# Fitting a nanobody to the helical face of a DUF1904 protein

The helical site on this DUF1904 domain-containing protein from Mollicutes posed a problem of mixed chemistry. Nonpolar side chains, which favor burial, lay beside acidic ones, which are costly to remove from water without a hydrogen-bond partner. A nanobody had to accommodate both. All complexes described here were modeled, and every binding outcome was predicted from them rather than measured.

Target sequence: MPIIKFSGLEKEQVNQFSKNIQTIAELVKADPKNIFVIWENSEVFVTEPSTKPIYVTVEWMARPDKEQLLADFIVDYFKDYSQKVWVFFTDVNSKLYAHRKKLG

Starting nanobody: EVQLVESGGGLVQPGGSLRLSCAASGFTLSSVNPIGWVRRAPGKGEELVARIFRLIDDTYYADSVKGRFTISADISKNTAYLQMNSLRVEDTAVYYCARLLGFGTISNPNNIWGQGTLVTVSS

Predicted structure:
């Protein structure tokens, strides 16, 4: 279950990205119902603001075999907009709870 | 405005060749979106003929066209192509270009479709 969080973008840019959830799910062999895309209403400040920096954090069960694929997707998606897309992964351990039970 | 415009259809004899083009405008054909060709023959449903996904260099061809059709994309021209060789009468159809959301799912309501180009294969 990847939770993909974007900083440095407008809400609509993230909304348009989210239309790719099905493609991402097939790319990384995940259930599309378990992919969340979050717009963080925040700005990214850097020494070169003309680069239009995007900071992306992904909370995910450890999937080291799929991290490069997801990162490449995100970078390529925004390549005509931004010159600085940074994607960081945080491994979450089995602490997901829903429907009154532990799911992972 | 987001559009896909097909061209290159026409009348051709069996055994002949055509090259279909699909020009995108209002968005960039990119490595992160599958691009496909779907055909609808008279009296038949829709068939995904070919699809290319450049992020992972993956291509798909329907069994009915394998070895005869080749899908490709030219990013610099924002255009996708379908080279159709050794054409048969049963290849007669309207051919649609599509930007797909998903690898082989043609029913997604957010897919982008062209208006289609007619290919007629007959003597």
């Amino acid at each position: 279950m990847p939770i993909i969080k974007f900083s440095g973008l407008e809400k609509e840019q993230v909304n348009q990205f989210s239309k790719n959830i099905q493609t991402i799910a097939e790319l990384v062999k995940a259930d599309p119902k378990n992919i969340f895309v979050i717009w963080e209403n925040s700005e990214v400040f850097v020494t070169e603001p003309s680069t239009k920096p995007i900071y992306v954090t992904v909370e995910w069960m450890a999937r080291p075999d799929k991290e490069q694929l997801l990162a490449d997707f995100i970078v390529d998606y925004f390549k005509d907009y931004s010159q600085k897309v940074w994607v960081f992964f945080t491994d979450v351990n089995s602490k997901l709870y829903a429907h009154r039970k532990k799911l992972g | 405005e987001v559009q896909l415009v097909e061209s290159g259809g026409g009348l051709v004899q069996p055994g002949g060749s055509l090259r279909l083009s699909c020009a995108a405008s209002g968005f960039t054909l990119s490595s992160v979106n599958p691009i496909g060709w779907v055909r609808r023959a008279p009296g038949k449903g829709e068939e995904l003929v070919a699809r290319i996904f450049r992020l992972i260099d993956d291509t798909y061809y329907a069994d009915s066209v394998k070895g005869r059709f080749t899908i490709s994309a030219d990013i610099s021209k924002n255009t996708a192509y379908l080279q159709m060789n050794s054409l048969r009468v049963e290849d007669t159809a309207v051919y649609y270009c599509a930007r797909l959301l998903g690898f082989g799912t043609i029913s997604n309501p957010n897919n982008i479709w062209g208006q289609g180009t007619l290919v007629t294969v007959s003597s």

Residues were numbered sequentially along each chain, without an antibody scheme. At the start, the binder's CDR1 and CDR2 loops met target N20, T23, L27, D72, F73, D76 and Y77, while CDR3 lay against target T23 and E26. Each round made replacements in the baseline, the best binder so far, and was judged against it.

## Round 1: I56F

The CDR2 replacement I56F sharply decreased predicted affinity. Isoleucine had rested against target L27, whereas the variant could not be placed reliably. Both side chains are nonpolar, so the ring's size or shape may have been the difficulty.

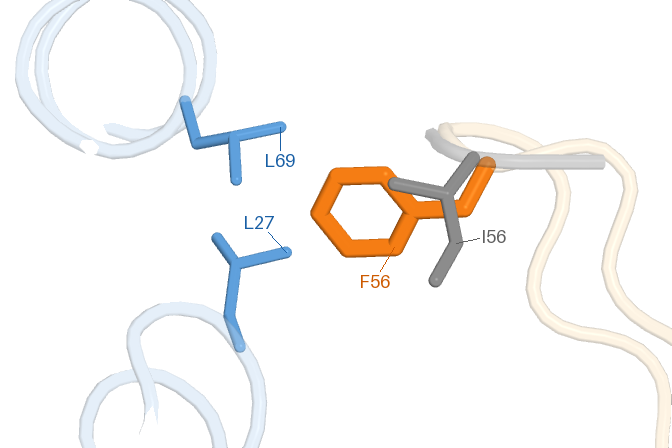
I56F overlaid on the baseline pose near target L27 and L69, with the old side chain gray, the new one orange and target residues blue. Here and below, any dashes link polar atoms that lie close in one sampled model; only those that persist from model to model count as bonds in the text.

## Round 2: P34I, L101G and F103L

Together, P34I, L101G and F103L were predicted to impair binding severely. In CDR1, P34 had contacted target T23. In CDR3, L101 had grazed the same helix and F103 had engaged target E26. No dependable complex emerged, and the individual effects could not be separated.

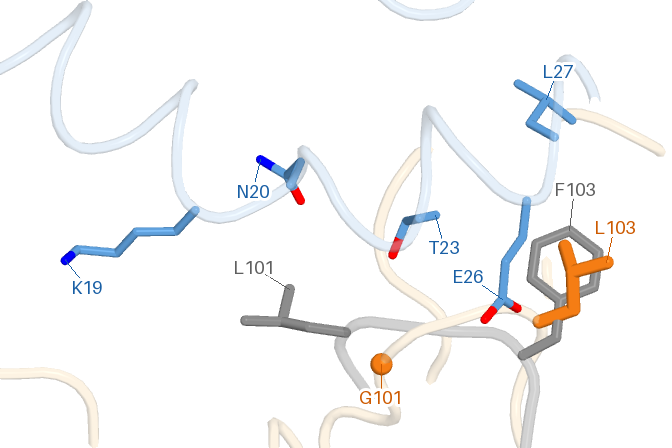
F103L and L101G near target K19, N20, T23, E26 and L27.

## Round 3: L55R

Predicted affinity fell steeply with L55R in CDR2. Leucine had lain against target D72, F73 and D76, but the variant's position was uncertain. Although arginine can pair with aspartates, a compact nonpolar contact with F73 probably mattered more.

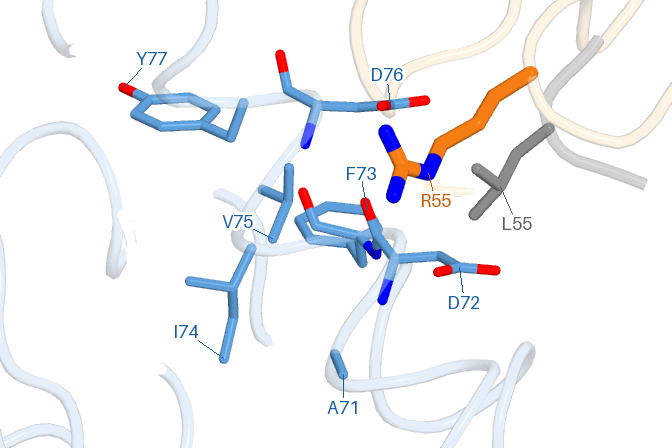
L55R overlaid on the baseline pose near target D72, F73 and D76.

## Round 4: S31N, V32Y and L101D

Combining S31N, V32Y and L101D greatly decreased predicted affinity. In CDR1, S31 had hydrogen-bonded to target D76, and V32 had nestled against target F73, D76 and Y77. Crowding by tyrosine or the new charge in CDR3 might have contributed, but no trustworthy structure settled the matter.

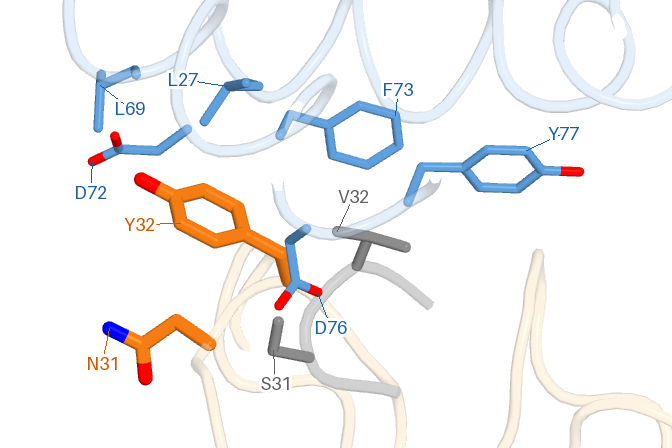
V32Y and S31N near target F73, D76 and Y77.

## Round 5: V32A, I56Y and G104L

The set V32A, I56Y and G104L was predicted to impair binding. It shortened the side chain facing target F73 and Y77, enlarged the one on target L27, and added bulk near target E26. The resulting arrangement was unclear, and no single replacement could be blamed.

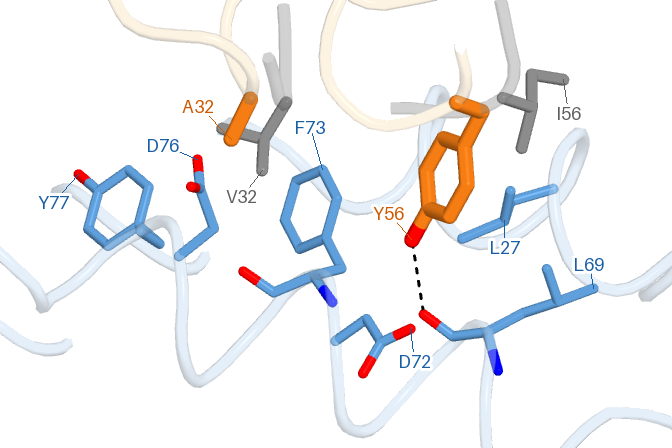
V32A and I56Y near target L27, F73 and Y77.

## Round 6: L55Y

With L55Y, predicted affinity dropped far below the baseline. Leucine's fit against target D72, F73 and D76 gave way to an ill-defined complex. An aromatic ring might seem a natural partner for F73, but tyrosine was perhaps too long or rigid for this spot.

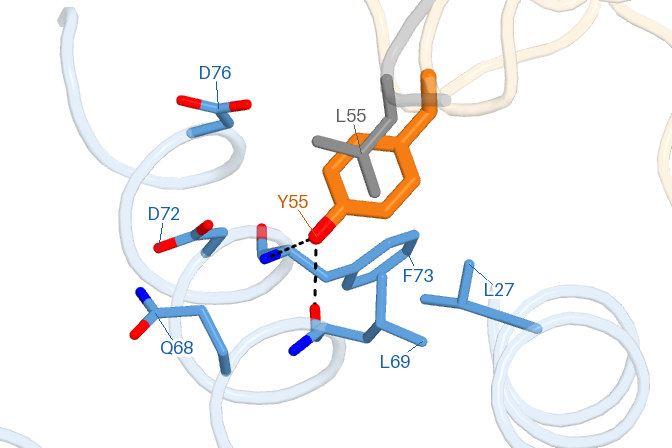
L55Y near target D72, F73 and D76.

## Round 7: T28M

T28M in CDR1 left predicted affinity essentially unchanged and was not kept. Threonine and methionine both only brushed target D80, suggesting that this peripheral position offered little surface to bury.

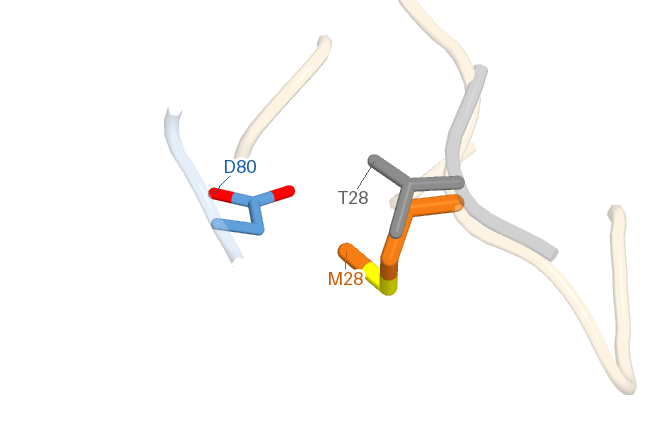
T28M beside target D80.

## Round 8: T28R, N33T and F103R

Predicted affinity decreased when T28R, N33T and F103R were combined. Binder N33 had hydrogen-bonded to target N20, and F103 had met target E26 through packing and a backbone hydrogen bond. The variant had no reliable placement, so there was no evidence that the arginines paired with target D80 or E26, and the cause remained open.

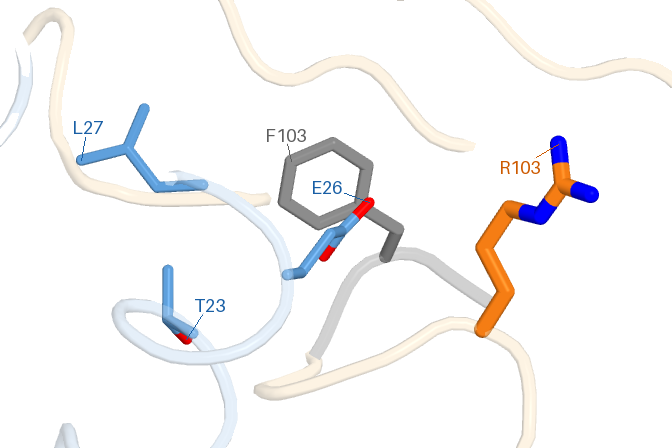
F103R near target T23, E26 and L27.

## Round 9: P34D

P34D was predicted to impair binding greatly, leaving the starting design as the baseline. Proline had sat against target T23, and the new contacts could not be established. Aspartate may have loosened CDR1 or brought a poorly solvated charge into the interface.

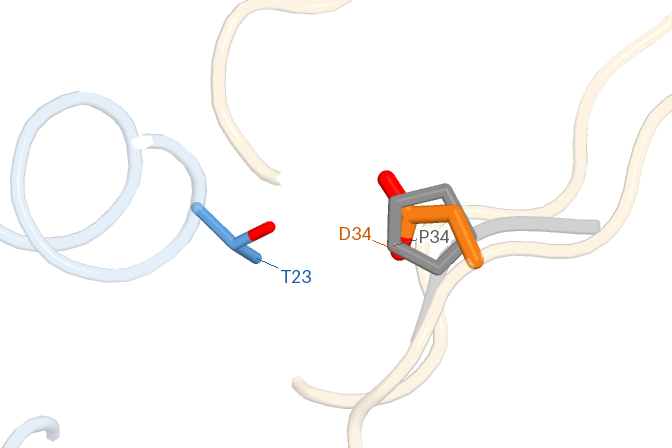
P34D overlaid on the baseline pose beside target T23.

## Round 10: G104K

G104K in CDR3 increased predicted affinity and entered the baseline. Glycine had scarcely reached target E26, whereas lysine lay against it and formed a backbone hydrogen bond. Binder F103 also gained contact with target L27. Charge attraction was possible, but replacing a flexible glycine may simply have steadied the loop.

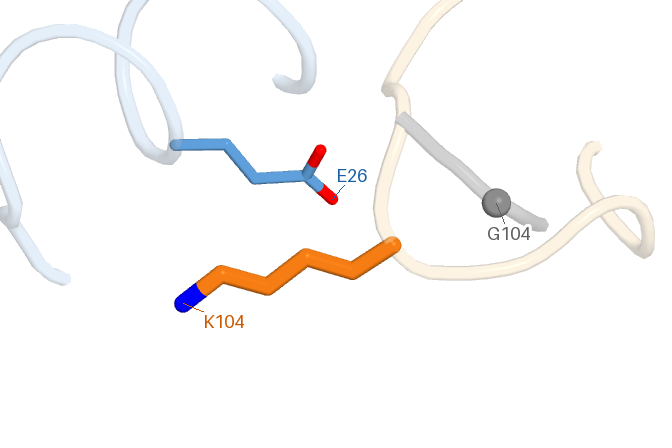
G104K beside target E26.

## Round 11: L55T

A large decrease in predicted affinity followed L55T. No convincing arrangement replaced leucine's contacts with target D72, F73 and D76. Small, polar threonine had now fared like arginine and tyrosine, suggesting that this site needed both leucine's shape and its nonpolar character.

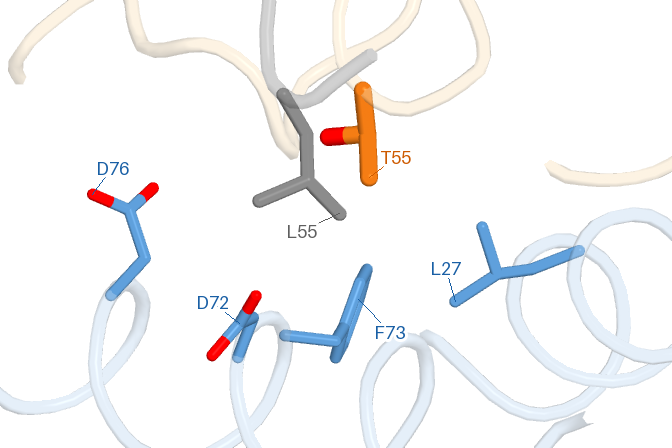
L55T near target L27, D72, F73 and D76.

## Round 12: K104R

Predicted affinity held steady with K104R, so lysine stayed. Arginine only skimmed target E26, without lysine's packing or backbone hydrogen bond. Those particular contacts were therefore unlikely to explain all of the gain in round 10.

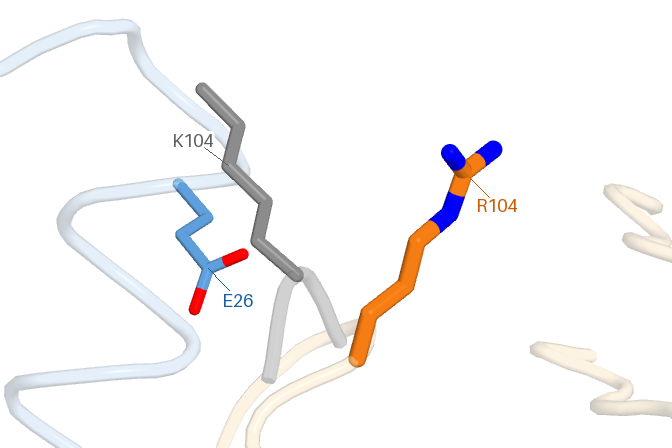
K104R beside target E26.

## Round 13: F103L

On its own, F103L was predicted to improve binding, and it was carried forward. Leucine preserved phenylalanine's contacts with target T23, E26 and L27, including the backbone hydrogen bond to E26. Binder T105 gained packing against target Q22 and a hydrogen bond to E26, although binder I56 lost contact with L27.

The smaller side chain may have let CDR3 settle more closely. The result also pointed toward P34I or L101G as the problem in round 2, though the baseline had since changed.

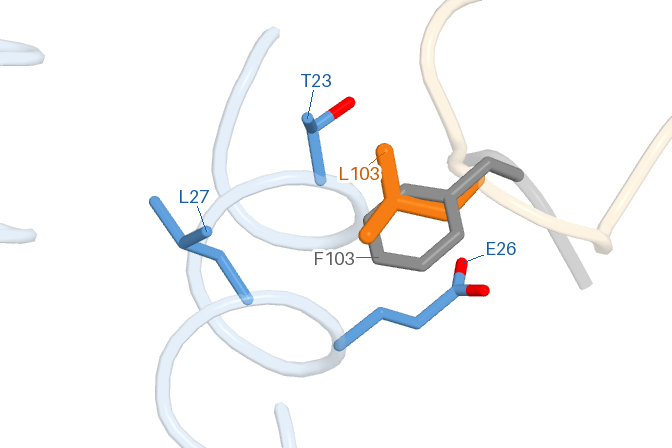
F103L near target T23, E26 and L27.

## Round 14: F53Y

F53Y in CDR2 decreased predicted affinity and was set aside. Phenylalanine had pressed against target T23 and L27, while tyrosine made only glancing contact with these and F73. Binder I56 regained target L27, but T105 lost target Q22. The added hydroxyl was perhaps hard to accommodate in this largely nonpolar space.

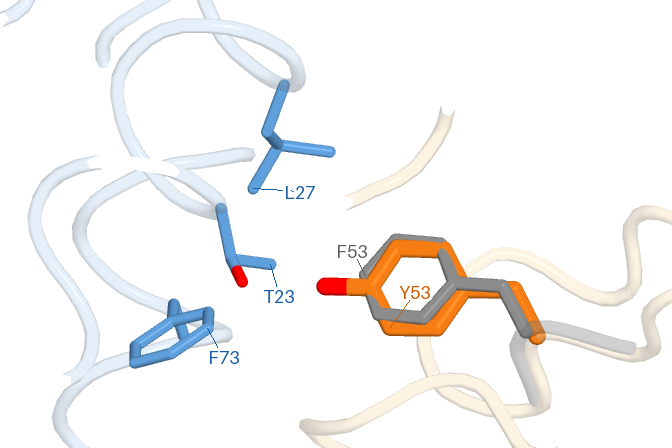
F53Y near target T23, L27 and F73.

## Round 15: S31A, V32D and G102Y

S31A, V32D and G102Y together caused a steep decrease in predicted affinity. They removed the hydroxyl that bonded to target D76, put an acid near D76 and its aromatic neighbors, and added a bulky ring by target T23. Each was a plausible liability, but the complex was too uncertain to distinguish them.

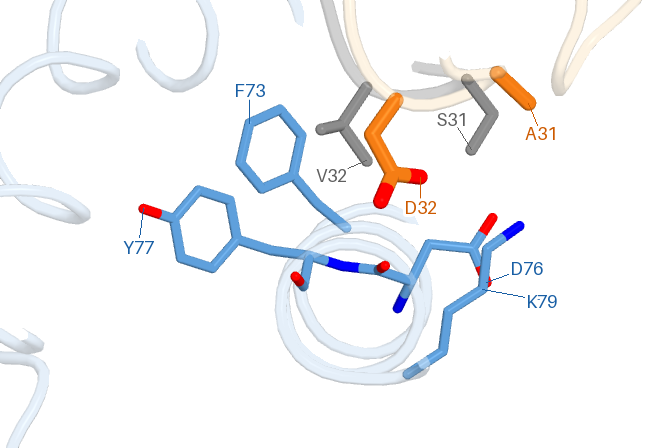
V32D and S31A overlaid on the baseline pose near target F73, D76 and Y77.

## Round 16: G102S, K104T and S107R

The CDR3 replacements G102S, K104T and S107R were predicted to improve binding, and all joined the baseline. S102 kept glycine's backbone hydrogen bond to target T23 and added a bond to target E26. T104 hydrogen-bonded to E26 in place of lysine's backbone bond, while position 107 made no lasting contact before or after.

Elsewhere, binder L101 gained a backbone hydrogen bond to target T23, and binder P34 and I56 settled against target T23 and L27, respectively. Binder F53 and L103 lost target L27, and T105 lost target Q22. Better hydrogen bonding may have driven the gain, but no replacement was isolated.

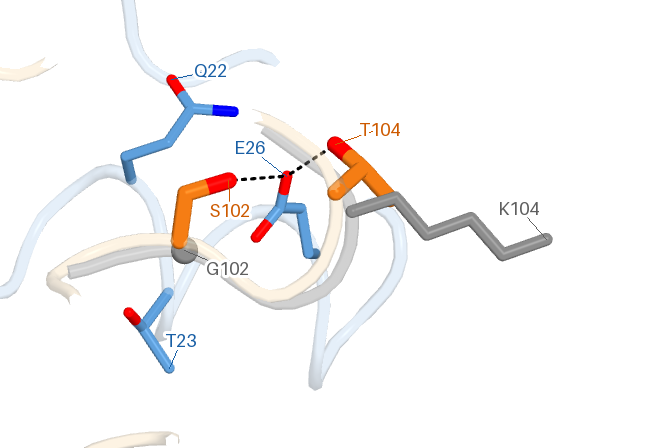
G102S and K104T near target Q22, T23 and E26.

## Round 17: T104K

Restoring lysine through T104K made no appreciable difference to predicted affinity, and threonine was retained. Its hydrogen bond to target E26 gave way to marginal contact, and binder L101 and N110 lost their packing against target K19. These losses did not explain the neutral outcome, which suggested that the previous gain owed more to G102S, S107R or both.

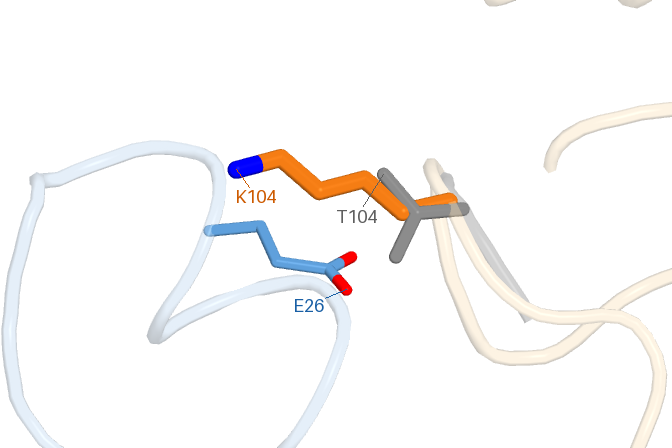
T104K beside target E26.

## The final design and the target's preferences

The best design came from round 16. It differed from the start by G102S, F103L, G104T and S107R, and its predicted affinity was far higher, with a confidently modeled interface.

Final nanobody: EVQLVESGGGLVQPGGSLRLSCAASGFTLSSVNPIGWVRRAPGKGEELVARIFRLIDDTYYADSVKGRFTISADISKNTAYLQMNSLRVEDTAVYYCARLLSLTTIRNPNNIWGQGTLVTVSS

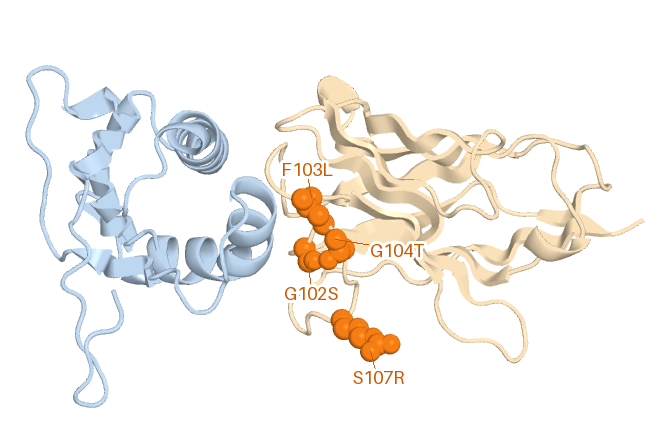
The final complex, with the target pale blue, the binder pale orange and side chains that differ from the start as orange spheres.

The predictions favored closely fitted nonpolar side chains in CDR2: L55 against target F73 and its flanking aspartates, I56 against target L27, and F53 against target T23. In CDR1, they favored P34 beside T23. Binder V32 covered target F73 and Y77, while S31 and N33 bonded to target D76 and N20, although these three were never varied alone.

In CDR3, the predictions favored leucine over phenylalanine at 103, within a stretch from L101 to T104 that hydrogen-bonded to target T23 and E26. Small, polar S102 formed part of that network. At 104, lysine surpassed glycine, and arginine and threonine each matched lysine, so positive charge appeared unnecessary.

The changes to avoid, on these predictions, were arginine, tyrosine or threonine at binder position 55, an aromatic ring at 56, an added hydroxyl at 53 and aspartate at 34. The modeled target was best served by preserving the nonpolar fit and meeting its acidic groups with well-placed hydrogen bonds.